# Designing a minibinder against a phage protein

The binder covers a patch of a phage protein made of a short helix, some neighbouring strands, and a stretch of loop and helix near the end of the chain. The patch mixes hydrophobic side chains with charged ones and exposed backbone.

Target sequence: MTETTQNTDNLLDLTKITEPFDLATALHYMKENGEFIRCKNASNDFYMYRDVQKRPVVINGRRQFKDVETVWAFNQWGGTTTTINVTDLFNQEFYIMKFDAEGNPNWADPSSEHRE

Starting design, 64 residues: EHFIFNVEYKGKPTFALAIGYDEDDNELWRVYVIDYKNGKIYEIRAKTEKEALEKVIKLMDKLQ

A model of the two together, with the target as the first chain:
Amino acid sequence: MTETTQNTDNLLDLTKITEPFDLATALHYMKENGEFIRCKNASNDFYMYRDVQKRPVVINGRRQFKDVETVWAFNQWGGTTTTINVTDLFNQEFYIMKFDAEGNPNWADPSSEHRE
Amino acid sequence: EHFIFNVEYKGKPTFALAIGYDEDDNELWRVYVIDYKNGKIYEIRAKTEKEALEKVIKLMDKLQ
């Protein structure tokens, strides 16, 4: 029996997503599931979150409100930014960012579950 | 369709990228480079992430 009728309230099963994934998959997870996405490379270790806000714009002299997406990046030192180095977006390995039971980011090696 | 990032390049945060991935097109990556300095939007197409980055960097170097 398939469970296809409703999954908008389902939590993502992190035990099924243990391998790194590419940018296309990362964009999908951020947009469709609202996931926090970790990027870990030789130079940086940070996670991203997609935030969507309605903002006024003027089109043909009329104010309209449009959804504006902003990606926030967070590092392990408490730093936050809305500007990401362009080289940290392409050719990177991405992971689902994990949080502990208290909601704190877990910066442990994302591949540590795979012990063999 | 497209996922928007405010980006920096060579320490300059004057661009945004609208990044899309289109599996039905032979050019899989479609990236719009938004130059806040001149208000123009440029289109980059690439088959790989490496090619996309190279084209984006080349364009940003030209625009700076």
């Amino acid at each position: 029996m398939t469970e296809t009728t409703q999954n908008t309230d389902n939590l993502l099963d992190l035990t099924k997503i243990t391998e790194p994934f590419d940018l296309a998959t990362a964009l999908h997870y951020m947009k469709e599931n609202g996931e926090f996405i970790r990027c870990k490379n030789a130079s940086n270790d940070f996670y991203m979150y997609r935030d969507v806000q309605k903002r006024p714009v003027v089109i043909n002299g009329r104010r309209q409100f449009k959804d504006v997406e902003t990606v926030w990046a967070f590092n392990q030192w408490g730093g936050t930014t809305t500007t990401i180095n362009v080289t940290d977006l392409f050719n990177q390995e991405f992971y689902i960012m994990k949080f502990d039971a208290e909601g704190n980011p877990n910066w442990a090696d994302p591949s540590s579950e795979h012990r063999e | 369709e497209h996922f928007i990032f405010n980006v920096e390049y060579k320490g300059k945060p004057t661009f945004a990228l609208a990044i899309g991935y289109d599996e039905d097109d032979n050019e899989l990556w479609r990236v719009y480079v938004i130059d806040y300095k001149n208000g123009k939007i440029y289109e980059i197409r690439a088959k790989t992430e490496k090619e996309a980055l190279e084209k984006v960097i080349k364009l940003m170097d030209k625009l700076q």

Nothing here is measured in a laboratory: every structure and every effect on binding comes from computation. Each mutant is compared with the working design, the best so far. Residues belong to the binder unless labelled as the target's.

## The binder's sheet and helix

The first mutant has glutamate in place of Tyr9, lysine in place of Tyr21 and tryptophan in place of Leu53. The original residues rest on target Val86, Ala24 and Phe90, respectively. These edits are predicted to impair binding severely. No reliable complex emerges, so new contacts cannot be read. Putting charges where rings met hydrophobic surface is one plausible cause.

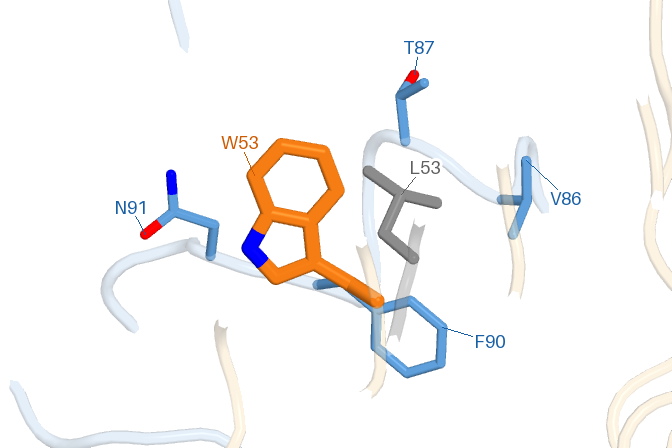
Tryptophan in place of Leu53 near target Val86, Thr87, Phe90 and Asn91, with the old side chain gray, the new one orange and target residues blue. Dashes in these pictures mark polar contacts in a single prediction; the text follows the consensus of the predictions, so the two can differ.

Next come leucine in place of Phe3, serine in place of Glu49 and glutamate in place of Leu53. Phe3 lies against target Leu27, Met30, Lys31, Arg50 and Val71. Glu49 hydrogen-bonds to the backbone of target Leu23 and Asn91, despite the like charge of target Asp22 nearby, and Leu53 meets target Phe90. Predicted binding appears unaffected. Leu3 keeps most of the ring's partners, Ser49 bonds to the backbone of target Phe90, and Glu53 still leans on that residue. Retained packing may explain the tolerance, but the starting design stays.

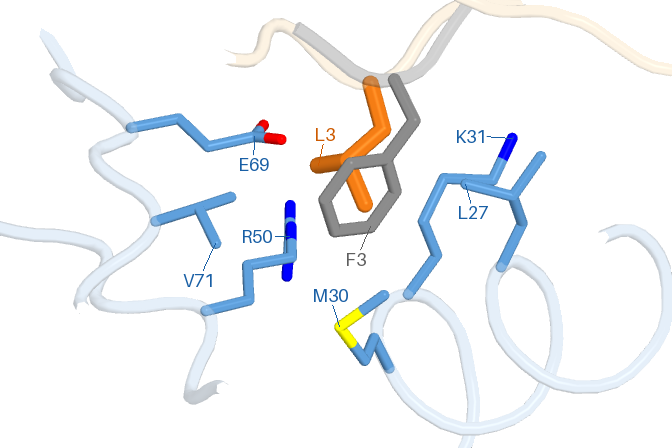
Leucine in place of Phe3, with target Leu27, Met30, Lys31, Arg50 and Val71.

Another mutant puts valine in place of the hydrogen-bonding Glu49 and proline in place of Ala52, which touches target Phe90. The computed outcome is negative for binding. Pro52 keeps that contact, but Val49 only grazes the target. A valine side chain cannot hydrogen-bond and proline tends to disrupt helices, so either could be responsible.

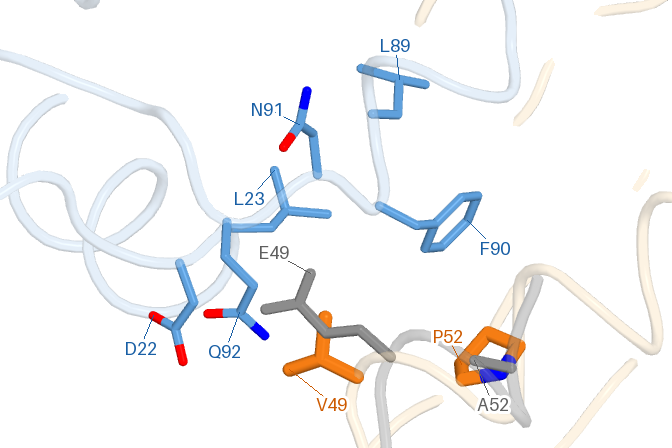
Valine in place of Glu49 and proline in place of Ala52, near target Leu23, Phe90 and Gln92.

Now take glutamine in place of Phe3, methionine in place of Leu17 and leucine in place of Lys50. Phe3 covers the site around target Leu27, Leu17 contacts target Phe90, and the backbone of Lys50 bonds to target Asn91. The predicted effect is strongly unfavorable. The mutant finds no dependable placement, perhaps because polar glutamine suits that largely hydrophobic site poorly.

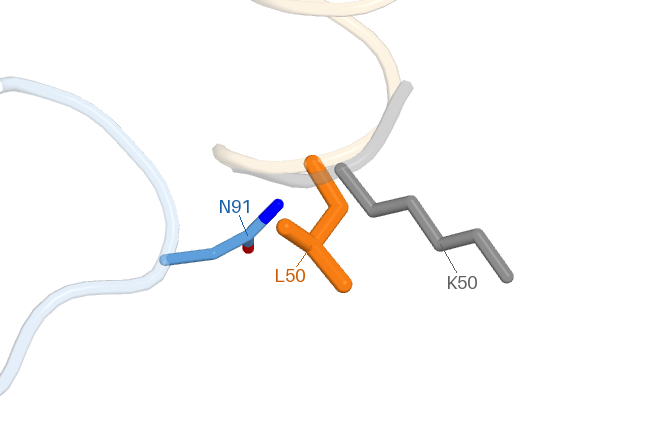
Leucine in place of Lys50 beside target Asn91, with the mutant laid onto the earlier pose.

Consider serine in place of Glu1, which brushes target Lys31, and tryptophan in place of Ala52, beside target Phe90. The pair is predicted to improve binding, and this mutant becomes the working design. Ser1 makes only light contact, Trp52 lies against target Phe90, and Ile4 gains backbone hydrogen bonds with target Glu69 and Val71. A broad ring can cover more of a phenylalanine than a methyl group can, although neither edit is tested alone.

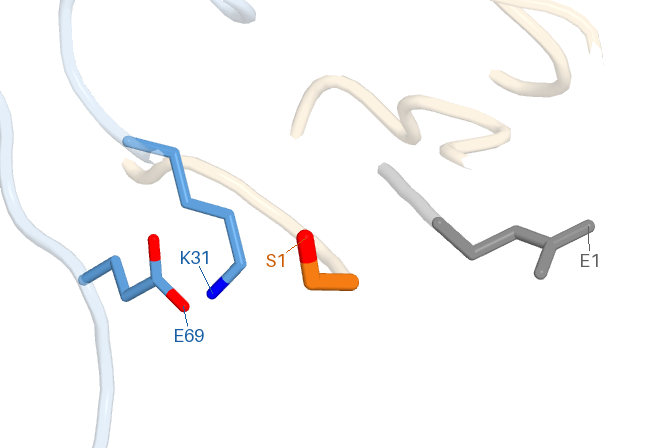
Serine in place of Glu1, with target Lys31 and Glu69.

## The first strand and the surrounding contacts

The next edits are aspartate in place of Phe3, now against target Leu27, Lys31, Glu69 and Val71, and tyrosine in place of Asn6, whose backbone pairs with target Ile84. Modelled binding appears greatly diminished. The binder sits differently, with Tyr6 taking over the site Phe3 held and Asp3 displaced toward target Thr82. The site seems to prefer a ring to a charge.

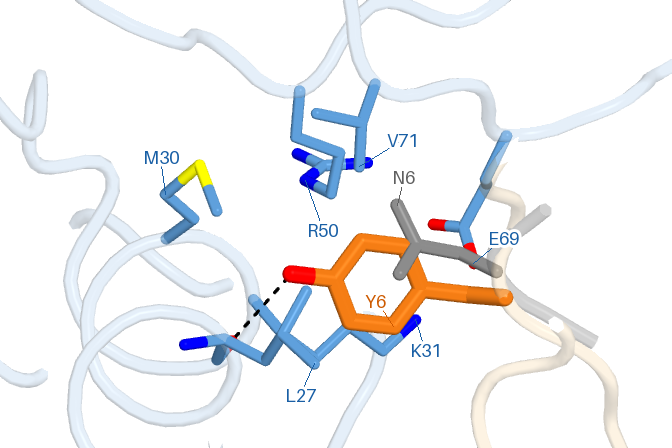
Tyrosine in place of Asn6 among target Leu27, Lys31, Arg50, Glu69 and Val71, with the old binder laid onto the new pose.

Another mutant combines glutamine in place of Glu8, aspartate in place of Glu49 and lysine in place of Leu53. Glu8 pairs its backbone with target Ile84 and Val86, Glu49 reaches the backbone of target Leu23 and Asn91, and Leu53 touches target Thr87 and Phe90. The computed result is strongly negative. Gln8 preserves the pairing and Lys53 still meets target Phe90, but the shorter Asp49 bonds to target Gln92 instead. Leu17 and Ile19 both leave target Phe90, which may account for part of the loss.

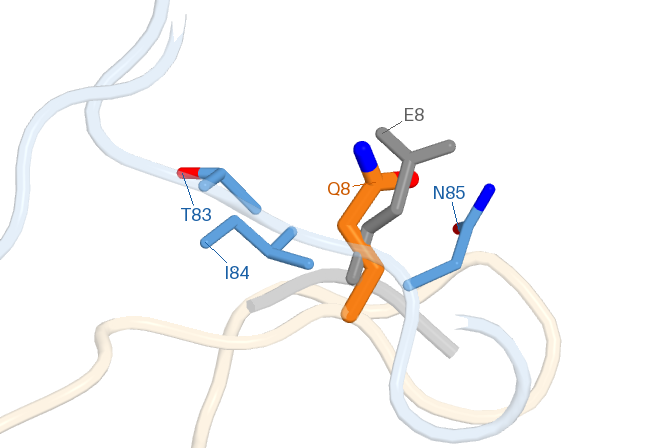
Glutamine in place of Glu8, with target Thr83, Ile84 and Asn85.

We turn to glutamine in place of Pro13 and asparagine in place of Thr14, loop positions without lasting target contact. The predicted effect is essentially null, and the working design stays. Gln13 reaches target Thr83, while Asn14 remains free. Ile4 loses its backbone bonds, so these alone evidently do not decide the outcome.

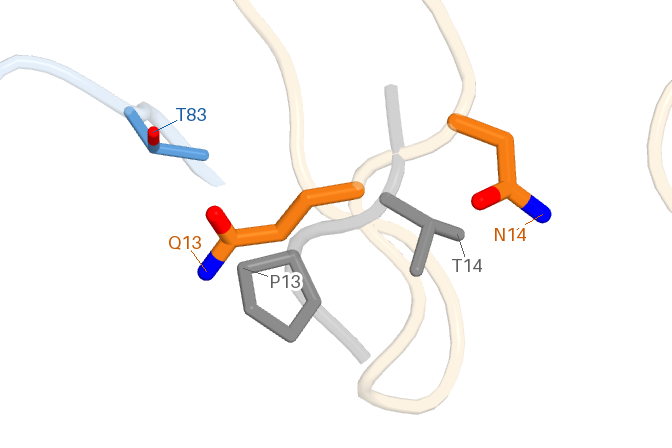
Glutamine in place of Pro13 and asparagine in place of Thr14, near target Thr83.

Now come aspartate in place of Glu23, proline in place of Val31 and valine in place of Glu49. Glu23 forms a salt bridge with target Lys31, Val31 touches target Phe90, and Glu49 makes its usual hydrogen bonds. Together the edits are expected to weaken binding sharply. The salt bridge survives and Val49 rests on target Leu23, but Pro31, Leu17 and Ile19 are all off target Phe90. Proline lacks the backbone NH used in strand pairing and may distort the binder's sheet.

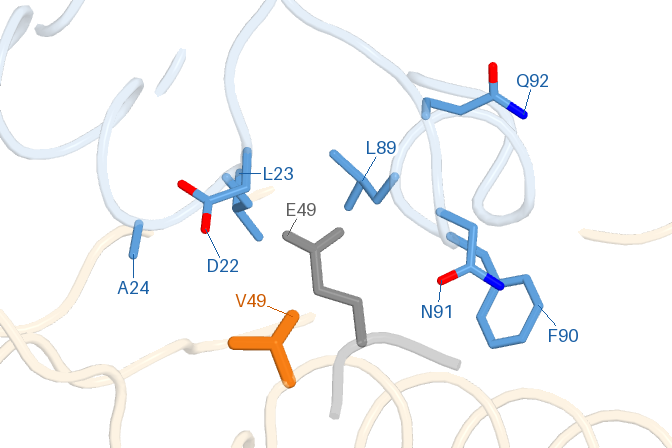
Valine in place of Glu49, with target Asp22, Leu23, Phe90 and Asn91.

The following mutant has aspartate in place of Ser1, tryptophan in place of Phe5 and phenylalanine in place of Leu53. Ser1 skims target Lys31 and Glu69, Phe5 nestles among target Leu27, Val71 and Leu89, and Leu53 meets target Thr87 and Phe90. Predicted binding appears much reduced. Asp1 gains a salt bridge to target Lys31 but approaches target Glu32. Both new rings keep the old partners, while Ile4 loses its backbone bonds. Crowding is possible, though the contacts do not establish a cause.

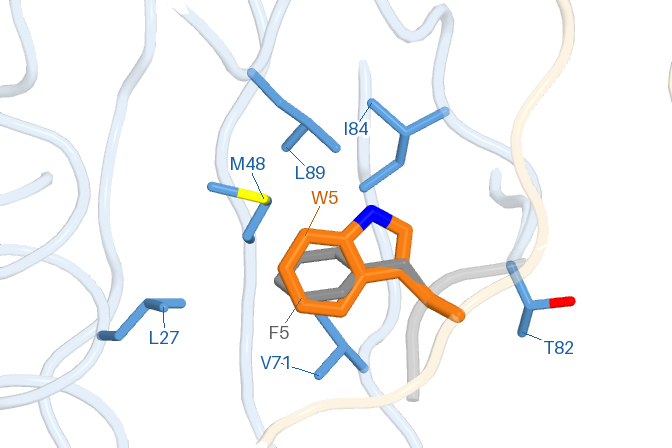
Tryptophan in place of Phe5, with target Leu27, Val71, Ile84 and Leu89.

Next are methionine in place of Phe3, valine in place of Ile4 and aspartate in place of Glu27. Phe3 occupies the site around target Leu27, Ile4 touches target Val68 and pairs with target Glu69 and Val71, and Glu27 grazes target Ala24. The computed outcome is heavily negative. Met3 stays in the site, but Val4 loses the pairing and Asp27 makes no lasting contact. Packing on target Leu89 and Phe90 also thins, suggesting a wider loosening.

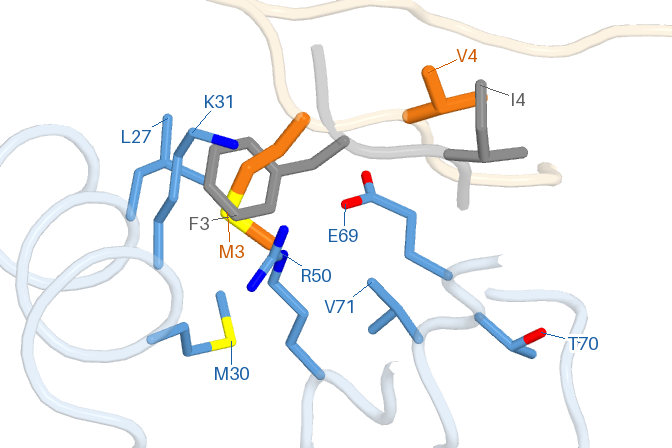
Methionine in place of Phe3 and valine in place of Ile4, with target Leu27, Lys31, Glu69 and Val71.

In the helix, take asparagine in place of Glu49, with its bonds to the target backbone, and threonine in place of Lys50, which lightly touches target Asn91. The predicted effect is unfavorable. Asn49 merely rests on target Gln92, and Thr50 is out of contact. Escaping the charge of target Asp22 apparently does not offset the lost interactions.

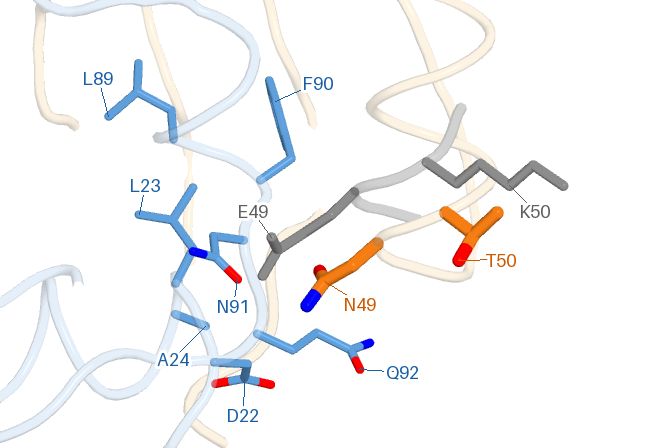
Asparagine in place of Glu49 and threonine in place of Lys50, near target Asp22, Leu23, Asn91 and Gln92.

Another mutant has leucine in place of Tyr9, which lies on target Val86, and glutamine in place of Tyr21, which now covers target Ala24, Leu27 and His28 and hydrogen-bonds to the histidine. These edits are predicted to damage binding badly. As in the earlier mutant lacking both tyrosines, no credible complex forms. At least one ring seems important, but we cannot tell which.

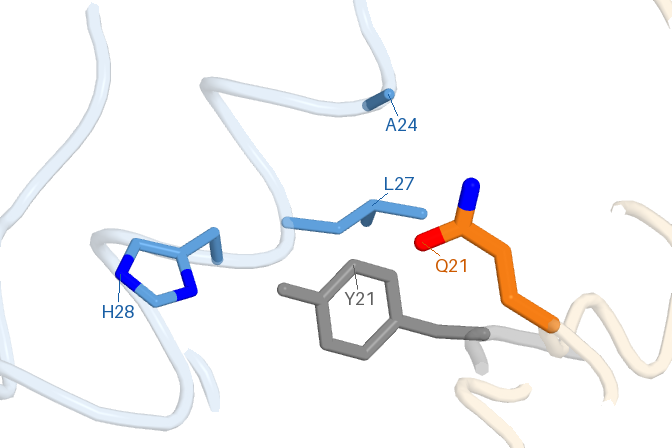
Glutamine in place of Tyr21, with target Ala24, Leu27 and His28.

Then come tryptophan in place of Phe3, histidine in place of Glu23 and tyrosine in place of Trp52. The old residues contact target Leu27, Lys31 and Phe90, respectively. Modelled binding appears diminished. Trp3 occupies the same site and Tyr52 stays on target Phe90, but the salt bridge to target Lys31 and the backbone bonds of Ile4 disappear. The bulk of Trp3 may push the first strand away.

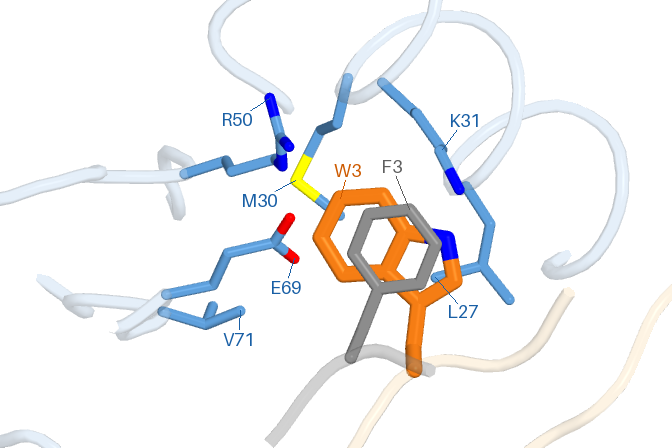
Tryptophan in place of Phe3, with target Leu27, Met30, Lys31, Arg50 and Val71.

## The strands facing the target

Consider methionine in place of Phe3, proline in place of Asn6 and leucine in place of Tyr32. Phe3 sits by target Leu27 and Val71, Asn6 pairs with target Ile84, and Tyr32 has no regular target partner. The computed outcome is positive for binding, making this the working design. Met3 keeps the ring's partners and adds target Arg50. Pro6 trades the backbone bond for packing on target Thr70, and Leu32 stays clear of the target. Proline may steady the strand's shape. Methionine also appeared in a much poorer mutant, so its benefit, if any, depends on context.

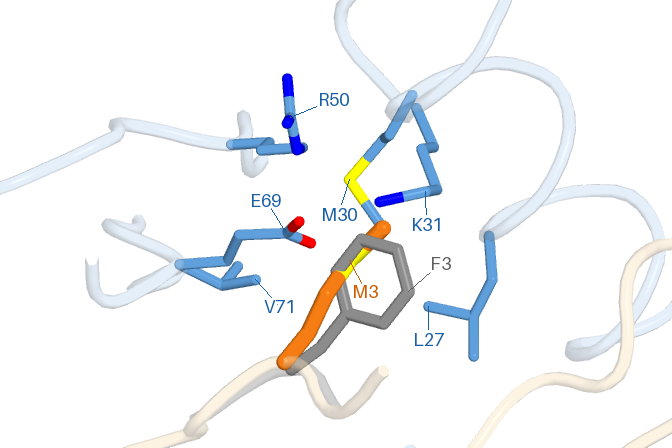
Methionine in place of Phe3, with target Leu27, Lys31, Arg50, Glu69 and Val71.

From this design we take threonine in place of Met3, leucine in place of Pro6 and aspartate in place of Glu27, whose partners include target Leu27, Thr70 and Ala24, respectively. The predicted effect is very unfavorable. The binder shifts, Leu6 moves onto target Lys31, Arg50 and Val71, and Thr3 and Asp27 make little or no contact. Again, a small polar residue at position 3 seems to surrender its site to a larger, more hydrophobic one at position 6.

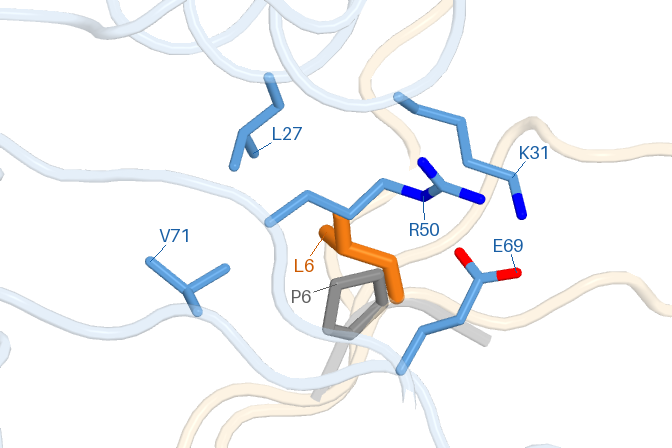
Leucine in place of Pro6 among target Lys31, Arg50, Glu69 and Val71, with the old binder laid onto the new pose.

Next are asparagine in place of Glu8, glutamine in place of Glu27 and tyrosine in place of Leu28. Besides its backbone pairing, Glu8 hydrogen-bonds to target Thr83 and touches target Asn85. Glu27 brushes target Ala24, and Leu28 lies on target Leu23 and Ala24. The combination is expected to impair binding greatly. Asn8 keeps only the pairing, and neither Gln27 nor Tyr28 engages the target, so lost side-chain contact is a likely cause.

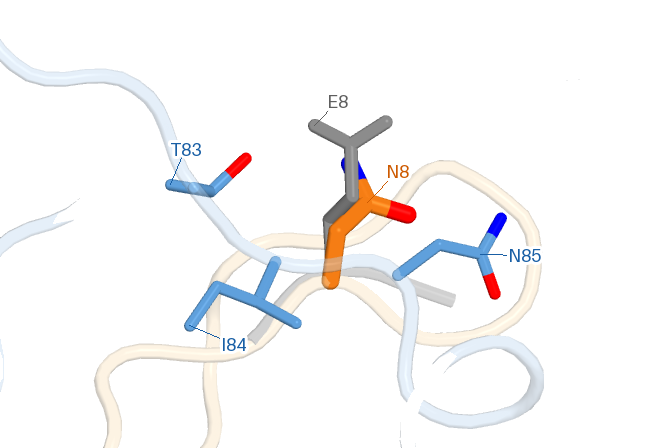
Asparagine in place of Glu8, with target Thr83, Ile84 and Asn85.

Another mutant carries proline in place of Glu8, valine in place of Leu17 and methionine in place of Leu28. Glu8 pairs with target Ile84 and Val86, Leu17 meets target Phe90, and Leu28 covers target Leu23 and Ala24. Predicted binding appears drastically reduced, with no trustworthy arrangement of the chains. Proline cannot donate a backbone hydrogen bond, which could break the pairing, though the other edits may contribute.

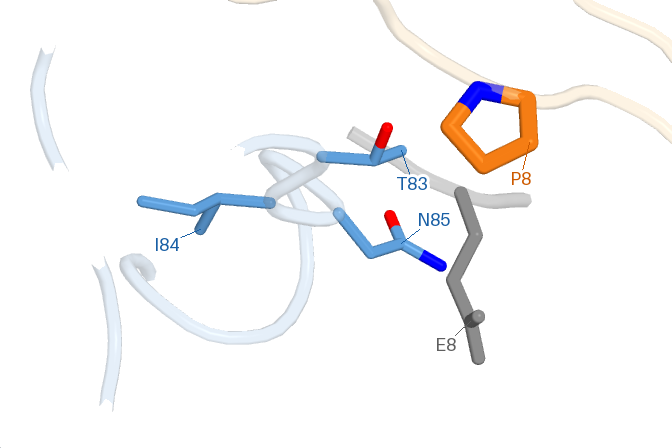
Proline in place of Glu8, with target Thr83, Ile84 and Asn85.

## The resulting interface

The best design carries Ser1, Met3, Pro6, Leu32 and Trp52. Its interface is modelled with confidence, and its predicted binding is far better than the starting design's.

Final sequence: SHMIFPVEYKGKPTFALAIGYDEDDNELWRVLVIDYKNGKIYEIRAKTEKEWLEKVIKLMDKLQ

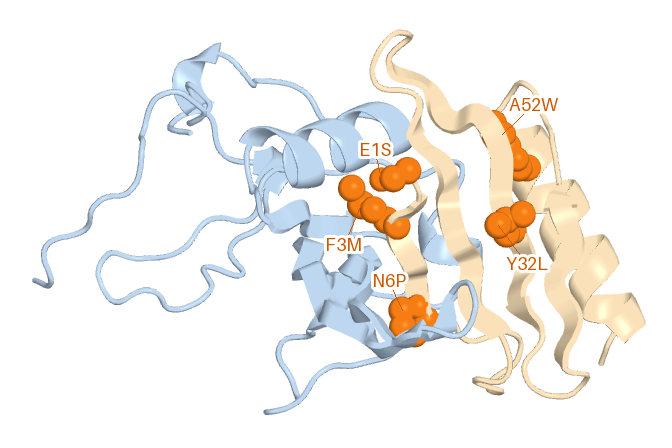
The whole final complex, with the target pale blue, the binder pale orange and side chains that differ from the start as orange spheres.

Since the edits all came in groups, lessons about single positions are inferences. The predictions favor a hydrophobic side chain of moderate size, such as methionine, at position 3, with Phe5 beside it covering target Leu27, Val71 and Leu89. They favor backbone pairing from Ile4 to target Glu69 and Val71 and from Glu8 to target Ile84 and Val86, with proline accepted at position 6.

Around target Phe90, they favor hydrophobic residues: Leu17, Val31, Leu53 and the large ring of Trp52. The predictions also favor keeping Tyr9 on target Val86, Tyr21 and Leu28 against the target's helix, and a hydrogen-bonding residue at position 49, where glutamate persists and serine seems tolerated.

They argue against polar or charged residues at position 3, removing Tyr9 and Tyr21 together, replacing Glu8, proline at positions 31 or 52, and larger rings at positions 3, 5 and 53.